The starting design is a 65-residue helical minibinder that lays its first helix against a Panacea domain-containing protein from Dyadobacter.

Target sequence: MERFRTDKALQALVRFGNLGGGSLNKMKALKLIWLSDRYHLRQYGRTITGDQYFAMKNGPVASCTFDLLKGSGVSFDKDEIQNSAKYLTSSQYNYSVTGEADLDVFSETDIEVMALIWEKYNHFDHFALSELSHNFPEWIRYKANFENAEKGRYEIIMDDFFVNVSDKIGLFNDSEEFLNESREIFLEYSA

Starting binder: DELKEILHELKVNLHAYRVKLHDAQEALANGEGDPEEIRALIASNQAAIVTTEQQIAEVEALMAQ

Structure prediction before any mutation:
């Protein structure tokens, strides 16, 4: 299991807020982070955030990053909460950012992936991103469970991130040979 | 432990450099983009691969102590 990077999760929220002109819908930001982590995992063998993922009614969610946006992260220490408040101001549906993201926390590929995901997906609103996410196998695995109203969330099986998705955007369709290289790097660390 | 995390990030970086090298070599062969810029990317990624392999060897030696 990867270790959660509070620093990267915070600065990813700030970066997407910067790209959104100073504020962004919270659900949209979480979907862009999910897409970024999914893409970086497939291409390079790790996620950006190291977050734990759950399938929820409105799609996959980075759990600790979601808590950070809510300002109620019981797993965050006092310094982490104080640091996040320097950058983020949360409202009911949106958050606003103060200043520029501290890009020094990221690798070059982290930055490149977030820019690519913004380029390809920023024209969708949060409803459209939620609907799009229902075509992904990590969510589809639990579709029947949501229809039966059994639970509000289910832990995502991270191997589902390596399953191809056919769509017009085309970012999630790679050869098995390529994906197996990234999968091996991920499993070696997680074992 | 911290050495295991450092080693993992080095292996991720090595893989990323190899991916970027392959993509740059393919772009050059296909005549896509500015060949001088692409040759610089090839050289940069090749150098980064060598450095990263040395760093991995150093970390692995430390972990064996």
């Amino acid at each position: 299991m990867e270790r959660f990077r509070t620093d990267k999760a915070l600065q990813a929220l700030v970066r997407f807020g910067n790209l959104g002109g100073g504020s962004l819908n919270k659900m949209k930001a979480l979907k862009l982070i999910w897409l970024s982590d999914r893409y970086h995992l497939r291409q390079y063998g790790r996620t950006i955030t190291g977050d734990q993922y759950f399938a929820m009614k409105n799609g996959p969610v980075a759990s600790c990053t979601f808590d950070l946006l809510k300002g109620s992260g019981v797993s965050f220490d006092k310094d982490e909460i104080q640091n996040s408040a320097k950058y983020l101001t949360s409202s009911q549906y949106n958050y606003s950012v103060t200043g520029e993201a501290d890009l020094d926390v990221f690798s070059e590929t982290d930055i490149e992936v977030m820019a690519l995901i913004w380029e390809k997906y920023n024209h969708f609103d949060h409803f459209a991103l939620s609907e799009l996410s229902h075509n992904f196998p990590e969510w589809i695995r639990y579709k029947a469970n949501f229809e039966n109203a059994e639970k509000g969330r289910y832990e995502i099986i991270m191997d589902d991130f390596f399953v191809n998705v056919s769509d017009k955007i085309g970012l999630f369709n790679d050869s098995e040979e390529f994906l197996n290289e990234s999968r091996e790097i991920f499993l070696e660390y997680s074992a | 432990d911290e050495l295991k995390e450092i080693l993992h990030e080095l292996k991720v970086n090595l893989h990323a450099y190899r991916v970027k090298l392959h993509d740059a070599q393919e772009a050059l062969a296909n005549g896509e983009g500015d060949p001088e810029e692409i040759r610089a990317l090839i050289a940069s990624n090749q150098a980064a691969i060598v450095t990263t392999e040395q760093q991995i060897a150093e970390v692995e030696a430390l972990m064996a102590q």

Along that helix, binder E5 and E9 form salt bridges with target R3 and R46, while binder K11 and K20 pair with target E188 and E112. Binder H8 meets target I185 and Y189, and binder H15 hydrogen-bonds to target S182 and the Q43 backbone. Binder V12 and A16 rest against target Y44, and binder V19 against target F178. Every structure here, and every gain, loss or tie, is a computational estimate rather than a measurement.

## Trial 1: V19I

Q: If you try V19I in the binder, what outcome for binding do you anticipate?

A: A large predicted improvement. Isoleucine keeps valine's contact with target F178 and also reaches Y44, so its extra carbon probably fills space beside these aromatic rings. Binder K4 also gains contact with target Y189. This variant becomes the working design.

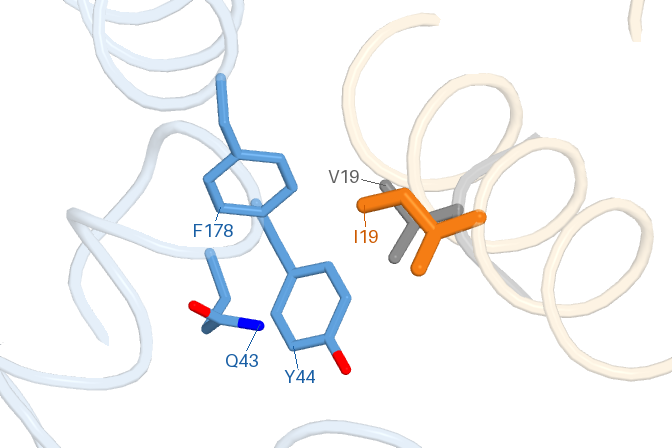
V19I with target Q43, Y44 and F178; the old side chain is gray, the new one orange and target residues blue. The close-ups each come from a single predicted structure, whose polar contacts are dashed; the text follows the consensus of the predictions, so the two can differ.

## Trial 2: E5W

Q: What does E5W do to affinity for the target?

A: It lowers predicted affinity. Tryptophan lies against target R3 and Y189 but cannot keep glutamate's salt bridge to R3. Binder E2 pairs with R3 instead, and binder E9 stops packing against target R46. Aromatic contact seems a poor trade for charge here, so E5 stays.

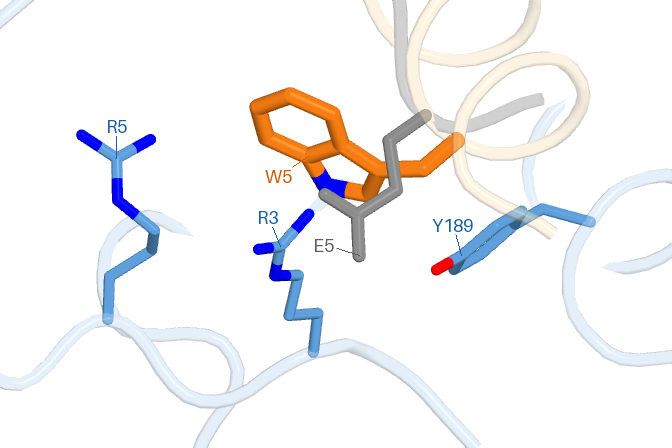
E5W with target R3, R5 and Y189.

## Trial 3: E9Q and K11S

Q: Is the variant with E9Q and K11S a poorer binder than the working design?

A: Yes, it is predicted to be far poorer. Salt bridges to target R46 and E188 give way to hydrogen bonds, from glutamine to R46 and from serine to target Y189. Lost charge pairing is a likely cause, though neither substitution is tested alone. Both are dropped.

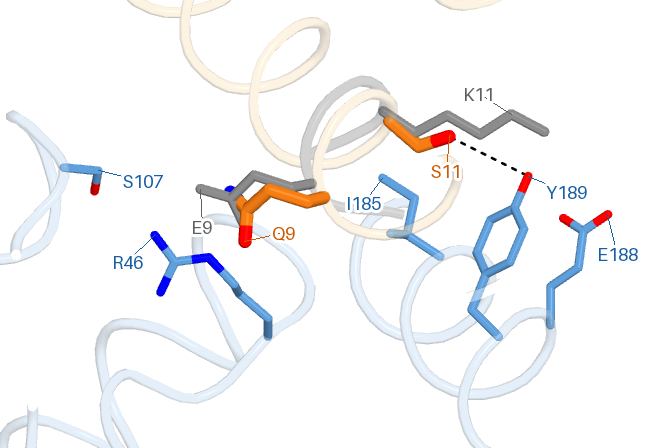
E9Q and K11S with target R46, S107, I185, E188 and Y189.

## Trial 4: K4I and A16L

Q: What would you expect from K4I together with A16L?

A: A steep decline in computed binding. In the working design, K4 touches target Y189 and A16 touches target Y44. The variant cannot be placed reliably, so crowding by the larger leucine is only a guess. Neither substitution is kept.

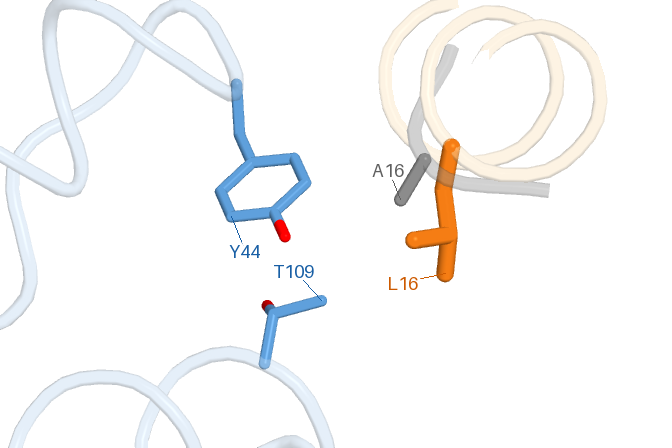
A16L with target Y44 and T109.

## Trial 5: E5F and L7F

Q: What do E5F and L7F do to affinity?

A: They lower it in the prediction and are discarded. Like tryptophan, F5 contacts target R3 and Y189 without the salt bridge; again binder E2 pairs with R3 and binder E9 loses packing against target R46. Binder position 7 has no lasting contact before or after, which casts suspicion on position 5.

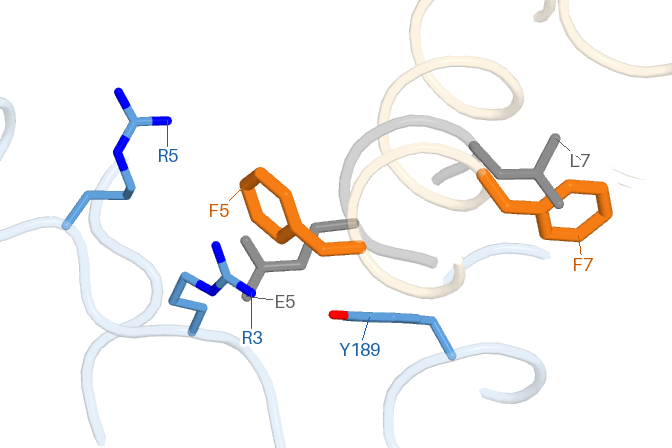
E5F and L7F with target R3, R5 and Y189.

## Trial 6: E5K and K20S

Q: Do E5K and K20S make a poorer binder?

A: Yes, much poorer by computation, with no dependable bound arrangement. The working design pairs E5 with target R3, and K20 with target E108 and E112. Lysine would plausibly repel R3, while serine offers the glutamates no opposite charge. The working design stands.

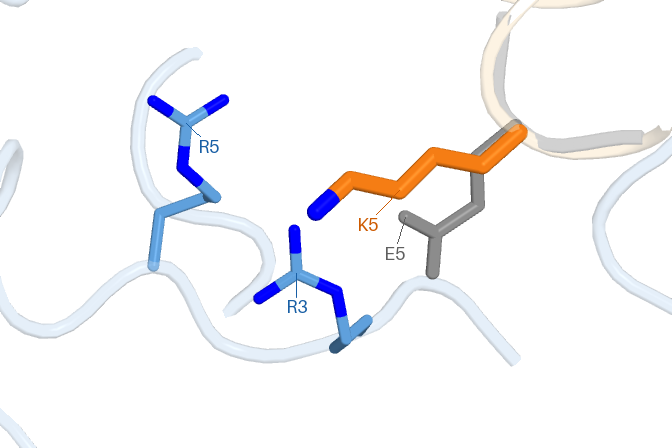
E5K, overlaid on the earlier design's pose, with target R3 and R5.

## Trial 7: E9Q and A16P

Q: If you combine E9Q with A16P, what happens to binding?

A: A large predicted decline, and the binder's placement becomes uncertain. Glutamine removes the charge that pairs with target R46, and proline may distort the helix where alanine meets target Y44. Their effects cannot be separated, and neither goes forward.

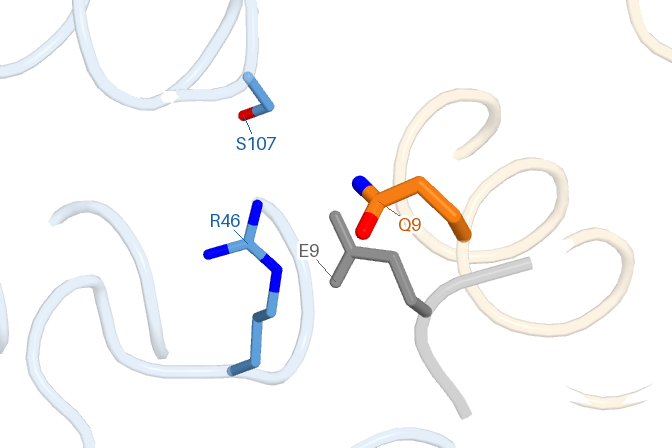
E9Q with target R46 and S107.

## Trial 8: L7R and E9L

Q: How does affinity respond to L7R with E9L?

A: Modelled affinity falls. Arginine brings the previously unengaged position 7 into a salt bridge with target E188, but L9 only grazes target R46, and binder E5 loses packing against target R3. The new charge pair apparently fails to make up for losing the one at position 9. Both substitutions are set aside.

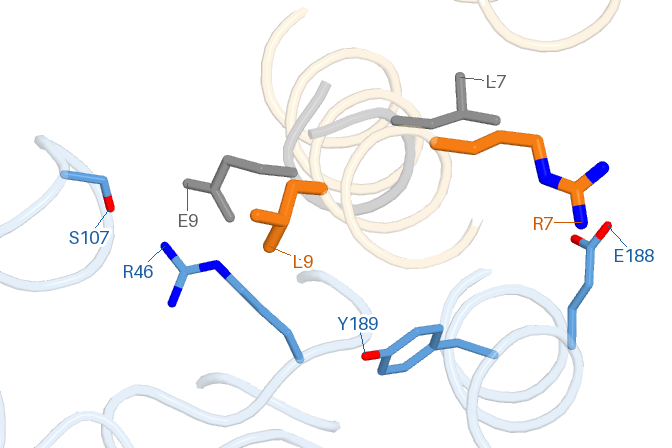
L7R and E9L with target R46, S107, E188 and Y189.

## Trial 9: V12K

Q: Is the V12K variant a poorer binder than the working design?

A: Yes, by a wide predicted margin. Valine nestles against target Y44 and R46, whereas the lysine variant finds no convincing position on the target. A long, positive side chain probably fits badly beside that arginine. V12 remains.

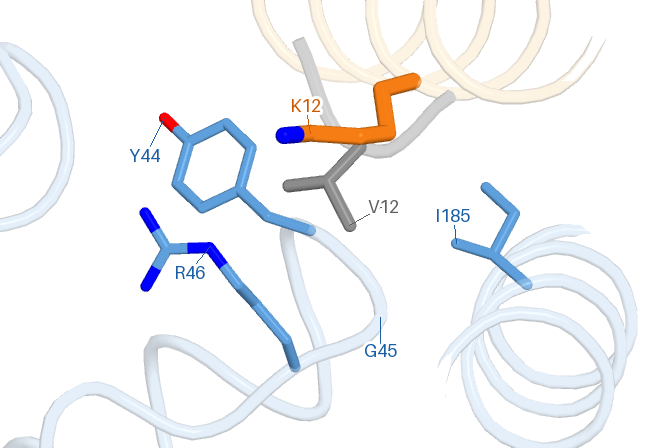
V12K with target Y44, G45, R46 and I185.

## Trial 10: V12Q

Q: What outcome do you anticipate for V12Q?

A: A sharp decline in predicted binding, again without a trustworthy placement. Glutamine is neutral, so charge alone cannot explain both results. The patch at target Y44 and R46 seems to prefer a compact, nonpolar partner, and valine is retained.

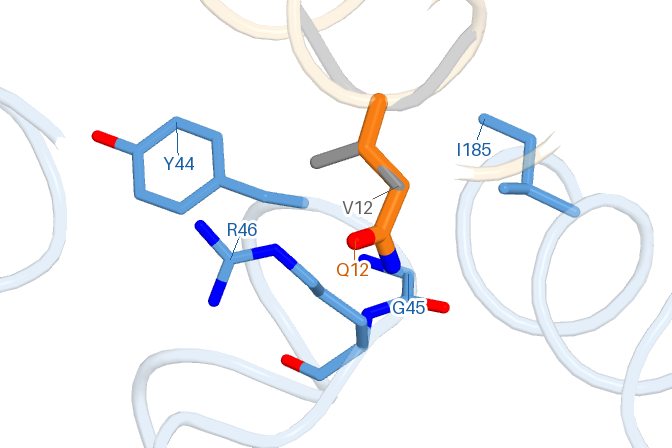
V12Q, overlaid on the earlier design's pose, with target Y44, G45, R46 and I185.

## Trial 11: E26F and A29R

Q: Can you tell me what E26F and A29R do to affinity?

A: They reduce computed affinity and are left behind. Neither position consistently touches the target in either design, and binder K4 even gains a hydrogen bond to the backbone of target Y189. The contacts do not explain this loss.

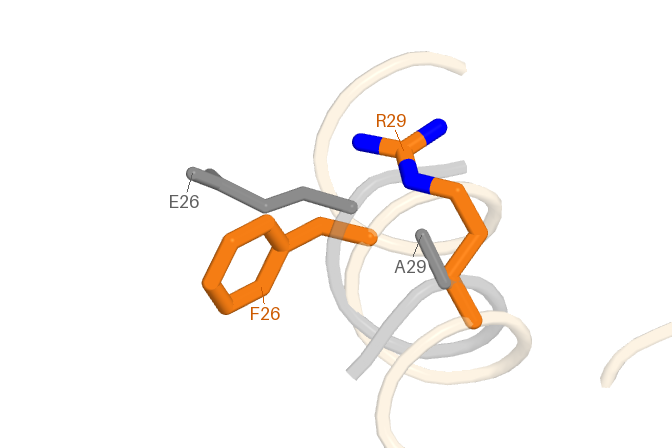
E26F and A29R, with no target residue near enough to draw.

## Trial 12: H15R and Y17H

Q: Is the variant with H15R and Y17H a poorer binder?

A: No, it is predicted to be better, and it becomes the working design. Arginine preserves histidine's hydrogen bonds to target S182 and the Q43 backbone, along with its packing against target Y44, E181 and I185. It adds a salt bridge to E181, a hydrogen bond to the target's F178 backbone, and broader packing.

Elsewhere, binder K4 gains a hydrogen bond to the backbone of target Y189, and binder E9 loses packing against target R46 but keeps its salt bridge. Position 17 stays unengaged, so arginine's reach and charge are a plausible explanation, although this trial does not isolate them.

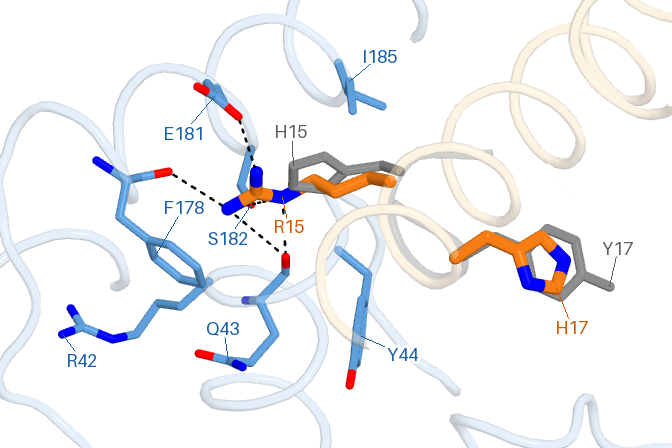
H15R and Y17H with target R42, Q43, Y44, F178, E181, S182 and I185.

## Trial 13: K20L

Q: If you now try K20L, what do you expect?

A: A decline in modelled binding. Lysine bridges to target E108 and E112, while leucine makes no persistent contact. This acidic patch appears to reward positive charge, so K20 stays.

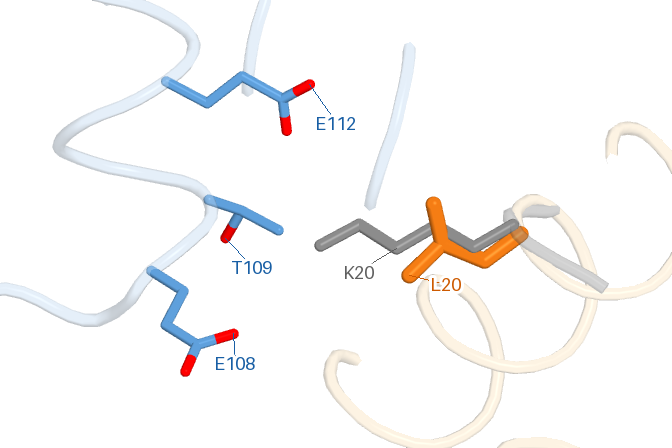
K20L with target E108, T109 and E112.

## Trial 14: Q55K

Q: What does Q55K do to affinity?

A: It leaves predicted affinity about the same. Position 55 sits on the binder's second helix, and neither side chain engages the target there. The substitution is not adopted.

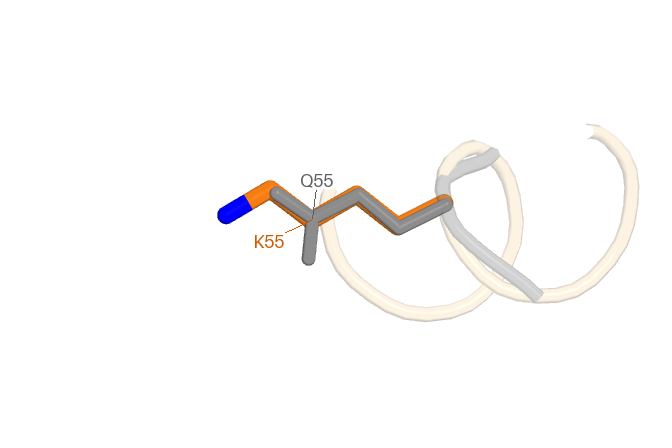
Q55K, with no target residue near enough to draw.

## Trial 15: R15Y

Q: Does R15Y give a poorer binder than the working design?

A: Yes, far poorer in the prediction. Tyrosine still lies against target Y44, E181 and I185, but arginine's hydrogen bonds, salt bridge and wider packing disappear. Bulk alone seems insufficient at this site, and R15 is kept.

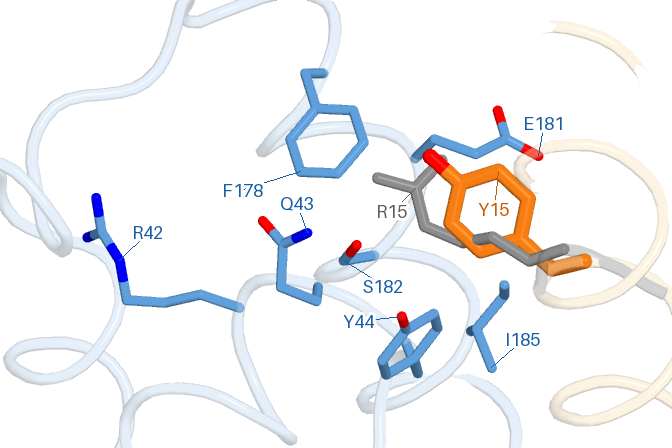
R15Y with target R42, Q43, Y44, F178, E181, S182 and I185.

## Trial 16: N13S

Q: What outcome would you anticipate from N13S?

A: Essentially no change in computed binding. Although position 13 lies on the binder's interface helix, neither asparagine nor serine holds a contact with the target. The working design keeps N13.

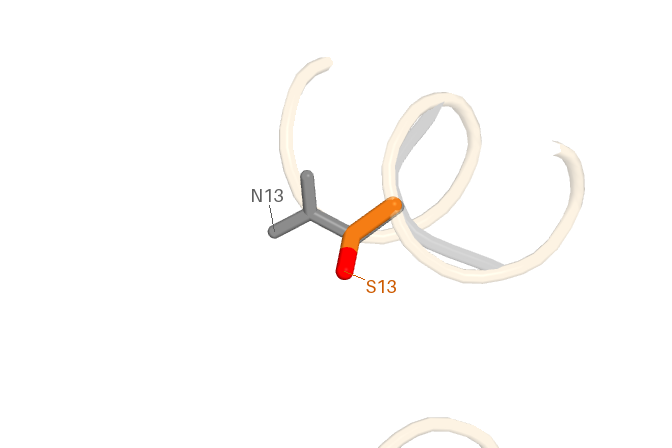
N13S, with no target residue near enough to draw.

## What this target wants

The best design carries V19I, H15R and Y17H, and is predicted to bind far better than the start.

Final binder: DELKEILHELKVNLRAHRIKLHDAQEALANGEGDPEEIRALIASNQAAIVTTEQQIAEVEALMAQ

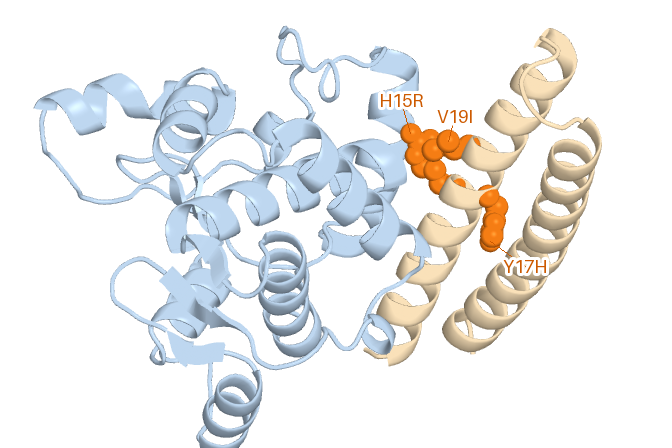
The final complex, with the target pale blue, the binder pale orange and the side chains from H15R, Y17H and V19I as orange spheres.

The predictions favor a helix with a nonpolar patch against target Y44: compact valine at binder position 12 and isoleucine at 19, which also meets target F178. Alanine at 16 may suit that patch too, though its replacements come only in paired substitutions. At binder position 15 they favor arginine, which can pair with target E181 while hydrogen-bonding to S182 and nearby backbone.

Around this center, they favor complementary charges: binder E5 and E9 facing target R3 and R46, binder K11 facing target E188, and binder K20 facing target E108 and E112. They disfavor trading those charges for neutral or hydrophobic groups, placing long polar side chains at binder position 12, or putting tyrosine in place of arginine at 15.